How does an antibody grip a surface where oily side chains sit right beside charged ones? This site on a DUF3081 domain-containing protein from Aeromonadales poses that problem, with a helix rich in both kinds of charge next to loops that mix aromatic rings with aspartates. Covering the greasy parts pushes water away from their polar neighbors, which then need other partners.

The target sequence: MQNELDNRIILEVFDKIRRFGEPYEDGHMLEGIVAKSDFDGYSVVLEGSGVTLQLNFHQSYHFEYATTGLKDQFMAKVEYIHRHFNES

The starting antibody Fv: VH: QVELVQSGAEVKKPGESLKISCKGSGYNFTSTLIGWVRQAPGKGLEWMGIISPGDGDTRYSPSFQGQVTISADKSISTAYLQWSSLKASDTAMYYCATTVSSEDKGNYWGQGTLVTVSS VL: DIALTQPASVSGSPGQSITISCTGTSSDFREIHFVSWYQQHPGKAPKLMIYDDSKRASGVSNRFSGSKSGNTASLTISGLQAEDEADYYCSSLDILKKVRVFGGGTKLTVL

Co-folded model of the target and the binder:
């Protein structure tokens, strides 16, 4: 199912950025992607290069981006993080 | 500044209905979620569920799904916890809680509402 | 369906460090769930101490630290003080389903 599979990939990447990234503003940064959430985790955000991906309480995505090219570059980085930064 | 004020203690009999309230002030009520937590006398905390007051979307703990109704009236910045038919096992302290992520960041709890259900 | 297991009680002397464990029954605990820790003094509402596994809430002493490894989260309190005597609860959030659960609680006694 698209939404549950997409949610899991995004949340896994969010977790990897939190664990392997370095503190940056109100979150963590890894590979140019910033991950942040509120105190209780109900709203999470990934940001990079002017692209914002928000996973809200309703388990849906909201993208903000200027161009499809920027969104594609952002998603390529998200997929790169998903494939890498594994614990041994 | 940020404050959650709950309705007063209740003494009820089994089978009666009850609706208790949690009023938020000092922040944008619809920008947060309100959770409800139960604590029976001498026992631990139990998460009951959560509501988004802006649109009424809720999530319930499996243990409380169908047992209570969580609702909100955003026009008066108030969340509610409601039973249609109380049981003696509903005797507990009930807390509402919220997390504010903007200027006054923090986790805020109401003072609690003691509900006593006895014949 | 996840459950969180905590020891019923722990104790320590002033100045010592203690650790309270919180063990989940699901492998999702280390990947998706956000672990939080709450302190509750008798007759008071709970207070958030640690969120997002290891981050201290605003105003919380650096004597409190949280960590998570595998299916076990830990709250460590260093330099124990009398006021640390309280009940401590872990919680885990399934951020996909938006459902939270508390552990059974641990009574900390400072001897």

Heavy and light chain residues carry the prefixes H: and L:, target residues have none, and numbering runs sequentially along each chain, without an antibody scheme. All structures and binding outcomes here are computed, not measured. Each mutant is built on the best design so far, called the working design, and compared with it.

We begin with H:D55N and H:T99L. H:D55 hydrogen-bonds to the target's histidine H58, while H:T99, in CDR-H3, lies against F39 and D40 and hydrogen-bonds to the latter. Prediction places the pair level with the starting design, which stays. Asparagine keeps the histidine bond, and leucine keeps the packing without the D40 bond, so that bond may be replaceable.

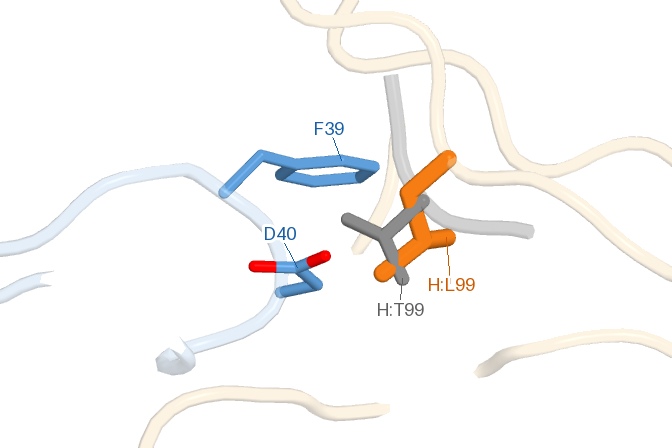
H:T99L beside F39 and D40, with the old side chain gray, the new one orange and target residues blue. Dashes in these pictures mark polar contacts in a single prediction; the discussion ignores those that don't recur across predictions.

L:L96F changes a CDR-L3 leucine that touches N7 and L11 and has a backbone hydrogen bond with Q59. The computed verdict is favorable, and this becomes the working design. Phenylalanine lies along R8, L11 and E12, and L:E31 now reaches R19. The broad ring probably covers the helix better than leucine can.

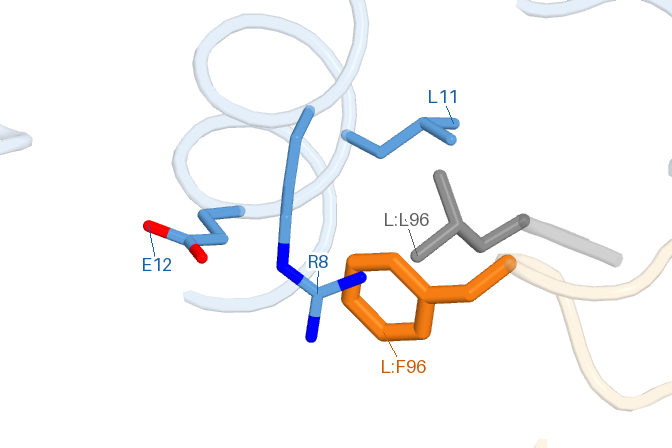
L:L96F with R8, L11 and E12, the old binder laid onto the new pose.

Next come H:G106L, L:I95F and L:F96I. The glycine grazes F39, L:I95 brushes L11, F14 and D15, and L:F96 rests on the helix. The model reports impaired binding, so the set is dropped. H:L106 finds no lasting partner, L:F95 meets L11 and V44, and L:I96 keeps R8 and L11 but misses E12. Losing the ring at L:96 is a plausible cause, though it is not isolated here.

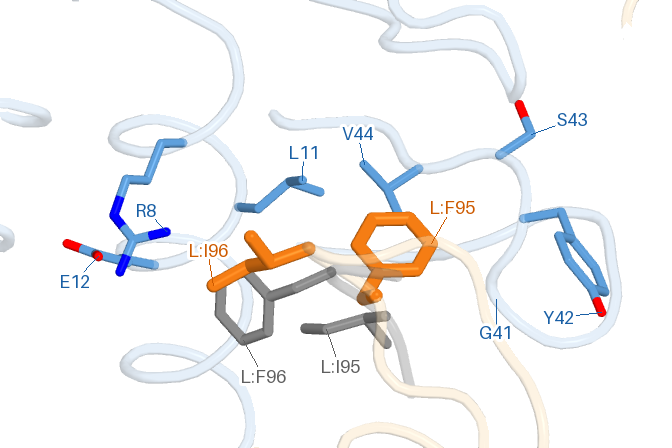
L:I95F and L:F96I among R8, L11, E12, Y42 and V44.

H:V100M alters a CDR-H3 residue with no regular target contact, and L:Y51V replaces a framework tyrosine that leans on F39. Together they compromise predicted affinity. The methionine makes backbone hydrogen bonds with F39 and D40, while L:V51 touches D40 instead of F39. The new bonds may not repay the lost aromatic contact.

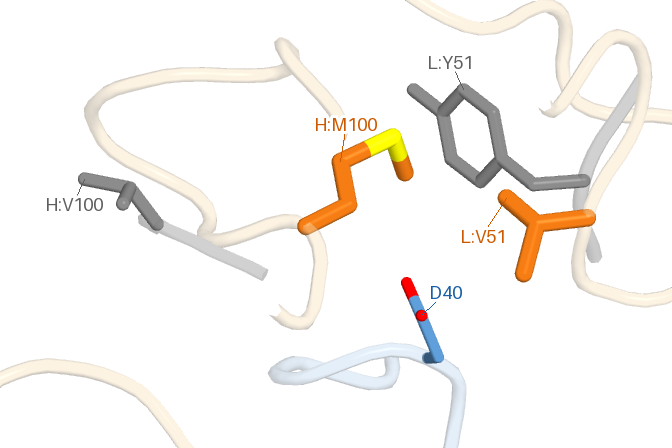
H:V100M and L:Y51V near D40, the old binder laid onto the new pose.

L:Y51W puts a larger ring in place of that same neighbor of F39. Set against the working design, its modelled binding is indistinguishable, and tyrosine stays. Tryptophan also rests on F39, suggesting that either ring supplies enough surface.

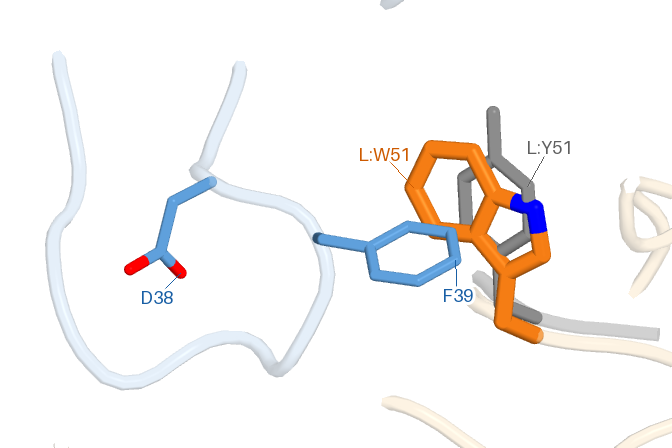
L:Y51W next to D38 and F39.

H:S101E changes a CDR-H3 serine at the fringe of D38, and L:F29G removes a CDR-L1 ring with no consistent target contact. Predicted binding strength grows, and both replacements join the working design. The glutamate lies against F39 and hydrogen-bonds to its backbone, while the glycine stays off the target. Those contacts may outweigh repulsion from nearby D38, although an indirect effect of the glycine is also possible.

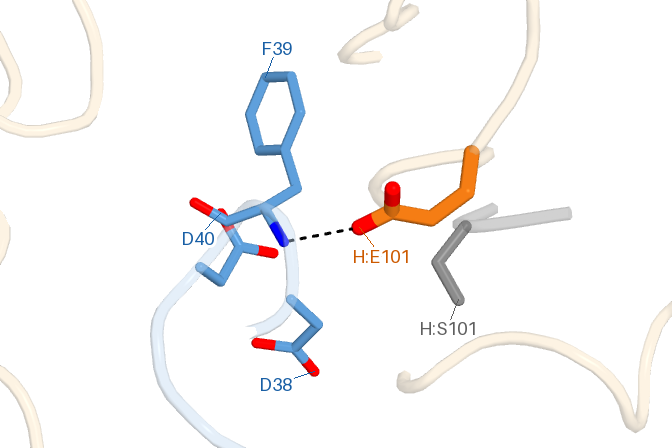
H:S101E alongside D38, F39 and D40.

L:K98I replaces a CDR-L3 lysine that lies against Y42 and hydrogen-bonds to its backbone. The calculation puts it below the working design. Isoleucine touches Y42 and F57, but the hydrogen bond is gone, as is one between H:R59 and the F57 backbone. Lysine probably suits this spot because it offers both a greasy stem and a polar tip.

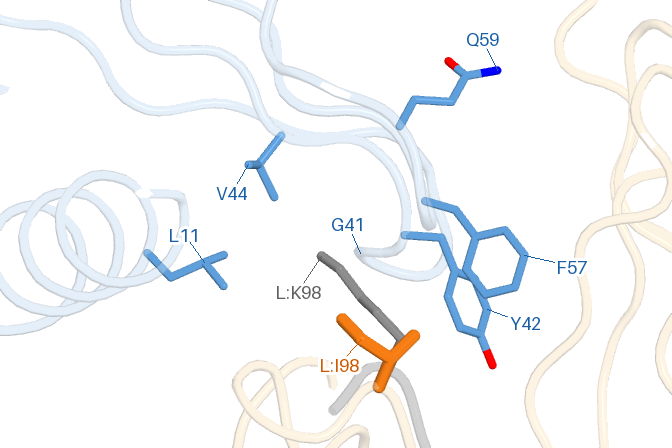
L:K98I with nearby target residues including Y42 and F57.

L:F34W and L:K98M pair another change to that lysine with one in CDR-L1, where phenylalanine spans F14, R18, S37, D40 and G41. The predicted verdict is strongly unfavorable. Tryptophan keeps the same partners, while methionine touches Y42 and F57 without the backbone bond. That loss likely contributes, and the bigger ring may fit poorly, but the contacts don't explain the size of the drop.

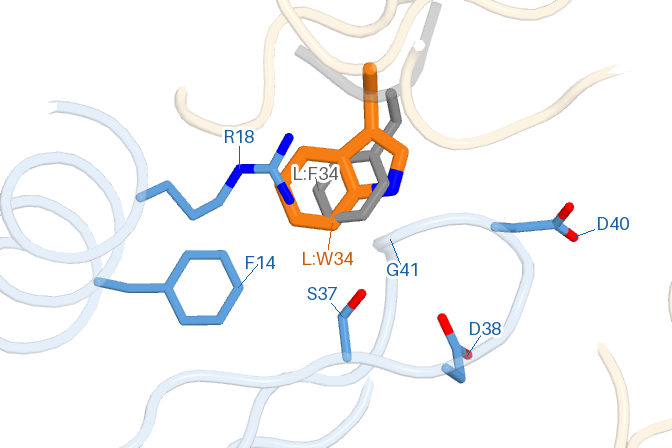
L:F34W amid F14, R18, S37, D40 and G41.

H:D55N returns, now with H:N107Q and L:E31S. H:D55 bonds to H58, H:N107 has no stable contact, and L:E31, in CDR-L1, forms a salt bridge with R19 while sitting close to D15. The model reports improved binding, and all three are carried forward. H:N55 keeps its bond, H:Q107 skims D40, and L:S31 only brushes D15 and R19. Relieving repulsion from D15 may be worth more than the salt bridge, though no single replacement can claim the gain.

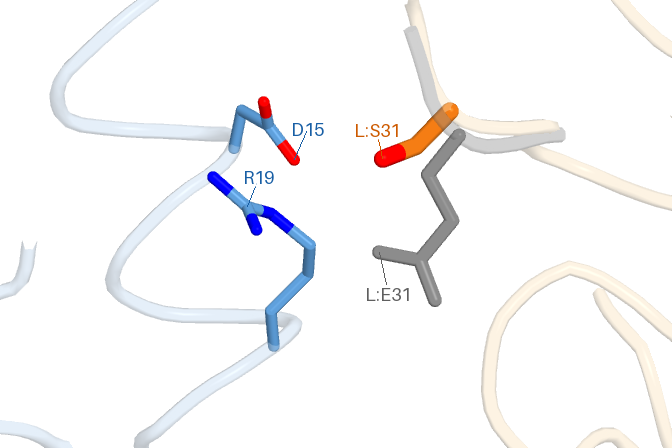
L:E31S near D15 and R19.

L:S31T, L:L93I and L:K98R are all chemically conservative. The serine skirts D15 and R19, the CDR-L3 leucine covers G41 and Y42, and the lysine now touches F57 as well as Y42. Against the working design, predicted binding is far inferior. Threonine behaves like serine, isoleucine loses G41, and arginine keeps the Y42 backbone bond but leaves both rings for Q59. Close fit around Y42 appears to matter along with hydrogen bonding.

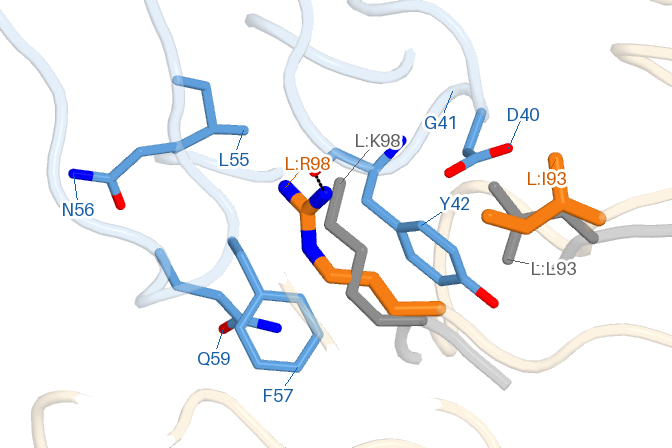
L:K98R and L:L93I around G41, Y42, F57 and Q59.

H:L33I changes a CDR-H1 residue lying on Y42 and F57, while H:E101S and L:F96L reverse earlier replacements at F39 and the helix. Computed binding strength shrinks sharply. Isoleucine keeps both rings, but serine lets go of F39, and leucine loses E12 while making a backbone bond with Q59. This fits the idea that the glutamate and phenylalanine are useful, without separating their contributions.

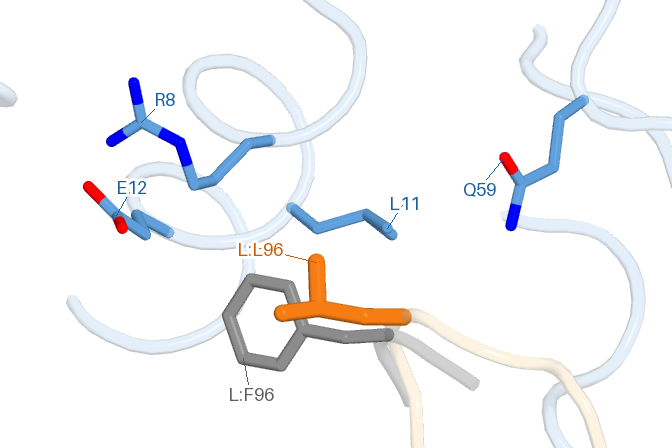
L:F96L with R8, L11, E12 and Q59.

Now consider H:I50V, H:K105R and L:H33F. The CDR-H2 isoleucine touches Y42 and F57, the lysine touches F39, and the CDR-L1 histidine hydrogen-bonds to D15. Prediction ranks this mutant below the working design. All three keep their packing partners, but phenylalanine cannot make the D15 bond. Covering a carboxylate without a donor may be costly, and the smaller valine could also fit more loosely.

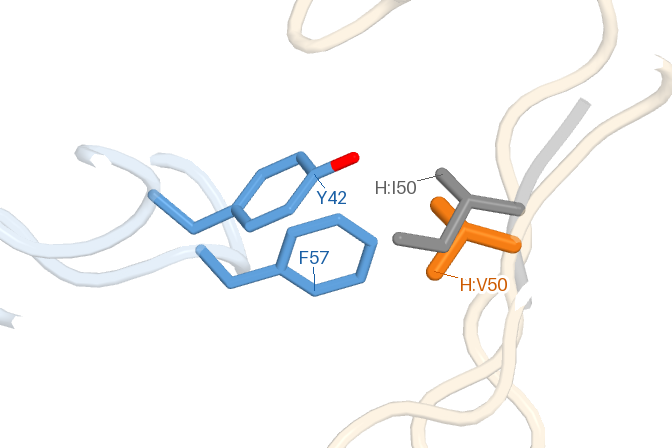
H:I50V beside Y42 and F57.

L:K98F puts a ring in place of the lysine that contacts F57 and bonds to the Y42 backbone. The modelled verdict is unfavorable. Phenylalanine reaches L11, Y42, N56, F57 and Q59, yet the backbone bond disappears, along with the H:N55 bond to H58. Wider contact apparently cannot make up for the lost polar pairing.

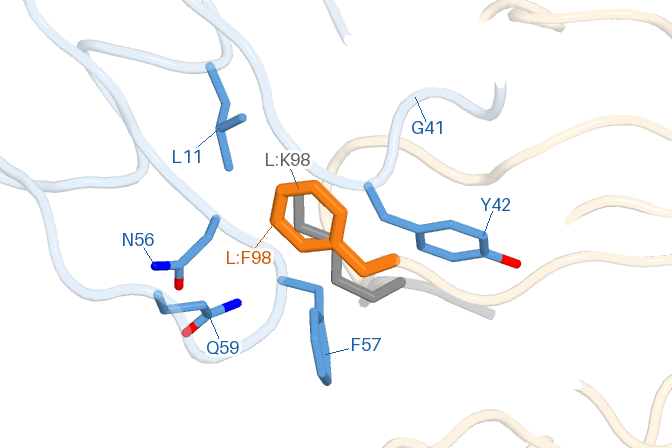
L:K98F among L11, Y42, N56, F57 and Q59.

L:F96Y adds a hydroxyl to the ring that covers R8, L11 and E12. The model shows essentially unaltered binding, so phenylalanine stays. Tyrosine holds L11 and E12 but not R8, which suggests that a ring over L11 and E12 is the useful feature.

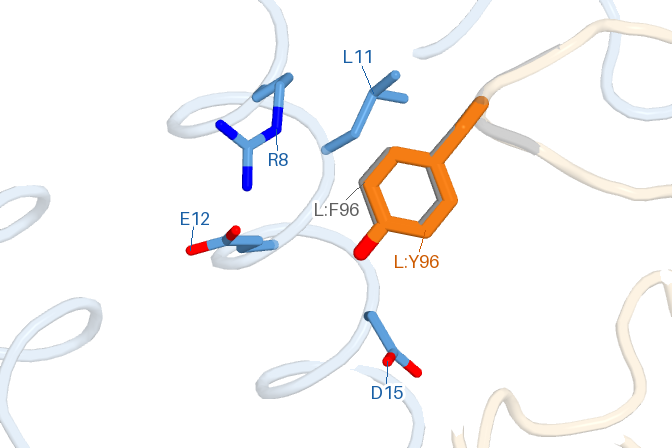
L:F96Y beside R8, L11, E12 and D15.

L:Y51K, L:D52T and L:I95P change the tyrosine on F39, a CDR-L2 aspartate salt-bridged to R18, and the isoleucine that skims the helix. The combination severely compromises expected affinity. Lysine still touches F39, but threonine abandons R18 and proline only grazes L11. L:H33 also loses its D15 bond, and L:F34 slips off R18 and D40. The missing salt bridge and a proline-constrained loop are both reasonable suspects.

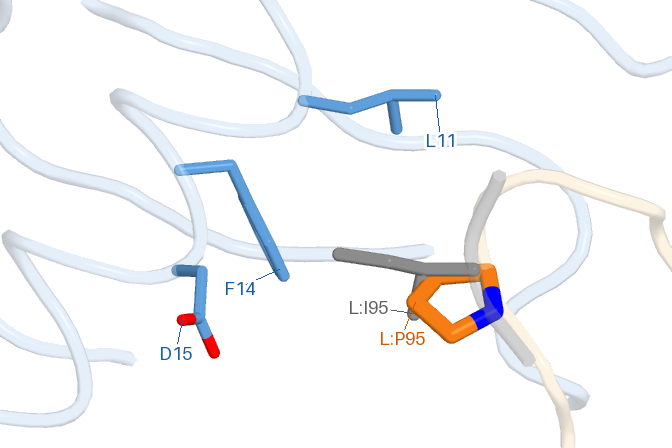
L:I95P facing L11, F14 and D15.

H:N55S, L:D52M and L:K98M replace the polar partners of H58, R18 and the Y42 backbone, respectively. Compared with the working design, computed binding is far inferior. Serine falls short of H58, L:M52 trades the salt bridge for a backbone bond with R18 and contact with F39, and L:M98 shifts to L11 and Q59. The losses probably add up.

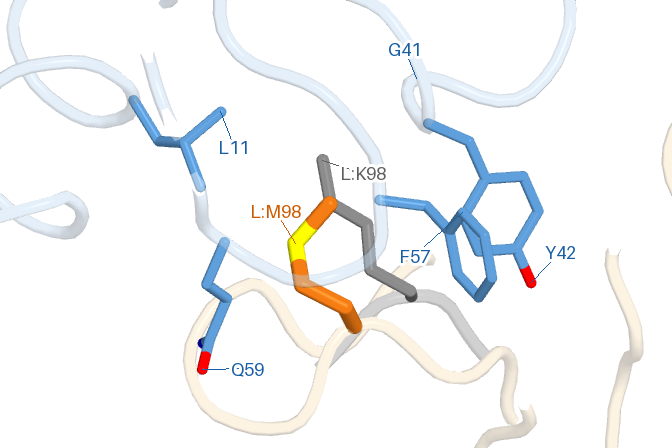
L:K98M with L11, G41, Y42, F57 and Q59.

L:I95L moves a branch on the side chain that lightly touches L11, F14 and D15. Predicted binding strength persists at about the same level, and isoleucine stays. Leucine sits more firmly on L11 and F14, while L:K98 switches its backbone bond from Y42 to G41. Either acceptor seems to serve the lysine.

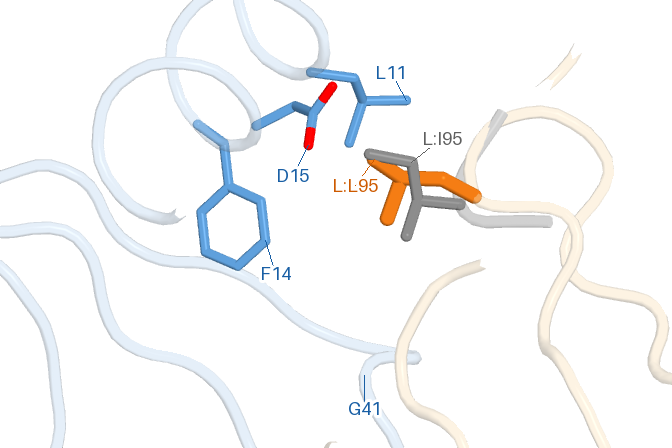
L:I95L near L11, F14, D15 and G41.

H:T99M replaces the threonine that lies against F39 and hydrogen-bonds to D40. The model places it below the working design. Methionine touches both residues but makes no hydrogen bond. Leucine also lacks that bond and is tolerated alongside H:D55N in the starting design, so methionine's length or flexibility may be the trouble. The contacts alone don't settle it.

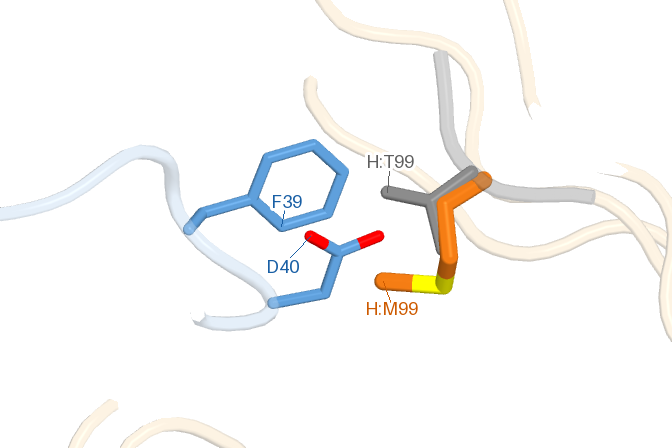
H:T99M against F39 and D40.

The best design of the series carries H:D55N, H:S101E, H:N107Q, L:F29G, L:E31S and L:L96F. It is predicted to bind far better than the start, and its interface is modelled with confidence.

Its sequence: VH: QVELVQSGAEVKKPGESLKISCKGSGYNFTSTLIGWVRQAPGKGLEWMGIISPGNGDTRYSPSFQGQVTISADKSISTAYLQWSSLKASDTAMYYCATTVESEDKGQYWGQGTLVTVSS VL: DIALTQPASVSGSPGQSITISCTGTSSDGRSIHFVSWYQQHPGKAPKLMIYDDSKRASGVSNRFSGSKSGNTASLTISGLQAEDEADYYCSSLDIFKKVRVFGGGTKLTVL

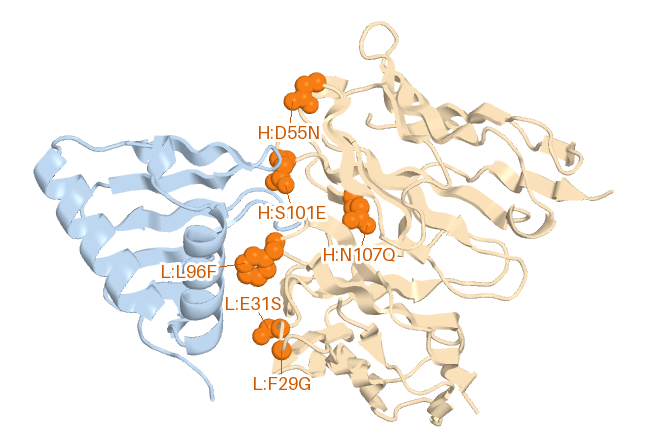
The final complex, with the target pale blue, the binder pale orange and side chains that differ from the start as orange spheres.

So what does this target want? Along the helix, the predictions favor an aromatic ring at L:96, either phenylalanine or tyrosine, over L11 and E12. The favored design meets the helix's other charges with a hydrogen-bonding histidine at L:33 for D15, aspartates at L:52 and L:53 for R18, and a small neutral residue at L:31. Those choices rest on modelled contacts and combined replacements, so they are less certain.

Around the target's loops, the predictions favor tyrosine or tryptophan at L:51 against F39, with glutamate at H:101 reaching that residue's backbone and a compact threonine at H:99 beside D40. H:L33, H:I50 and L:L93 supply hydrophobic cover around Y42 and F57, L:F34 bridges helix and loop, and polar CDR-H2 residues pair with H58. The clearest preference is lysine at L:98, which both packs and donates a hydrogen bond.

The predictions argue against a hydrophobic residue at L:98, methionine at H:99, and combinations that strip D15 or R18 of a polar partner. On this surface, extra contact is expected to help most when the polar groups nearby stay paired.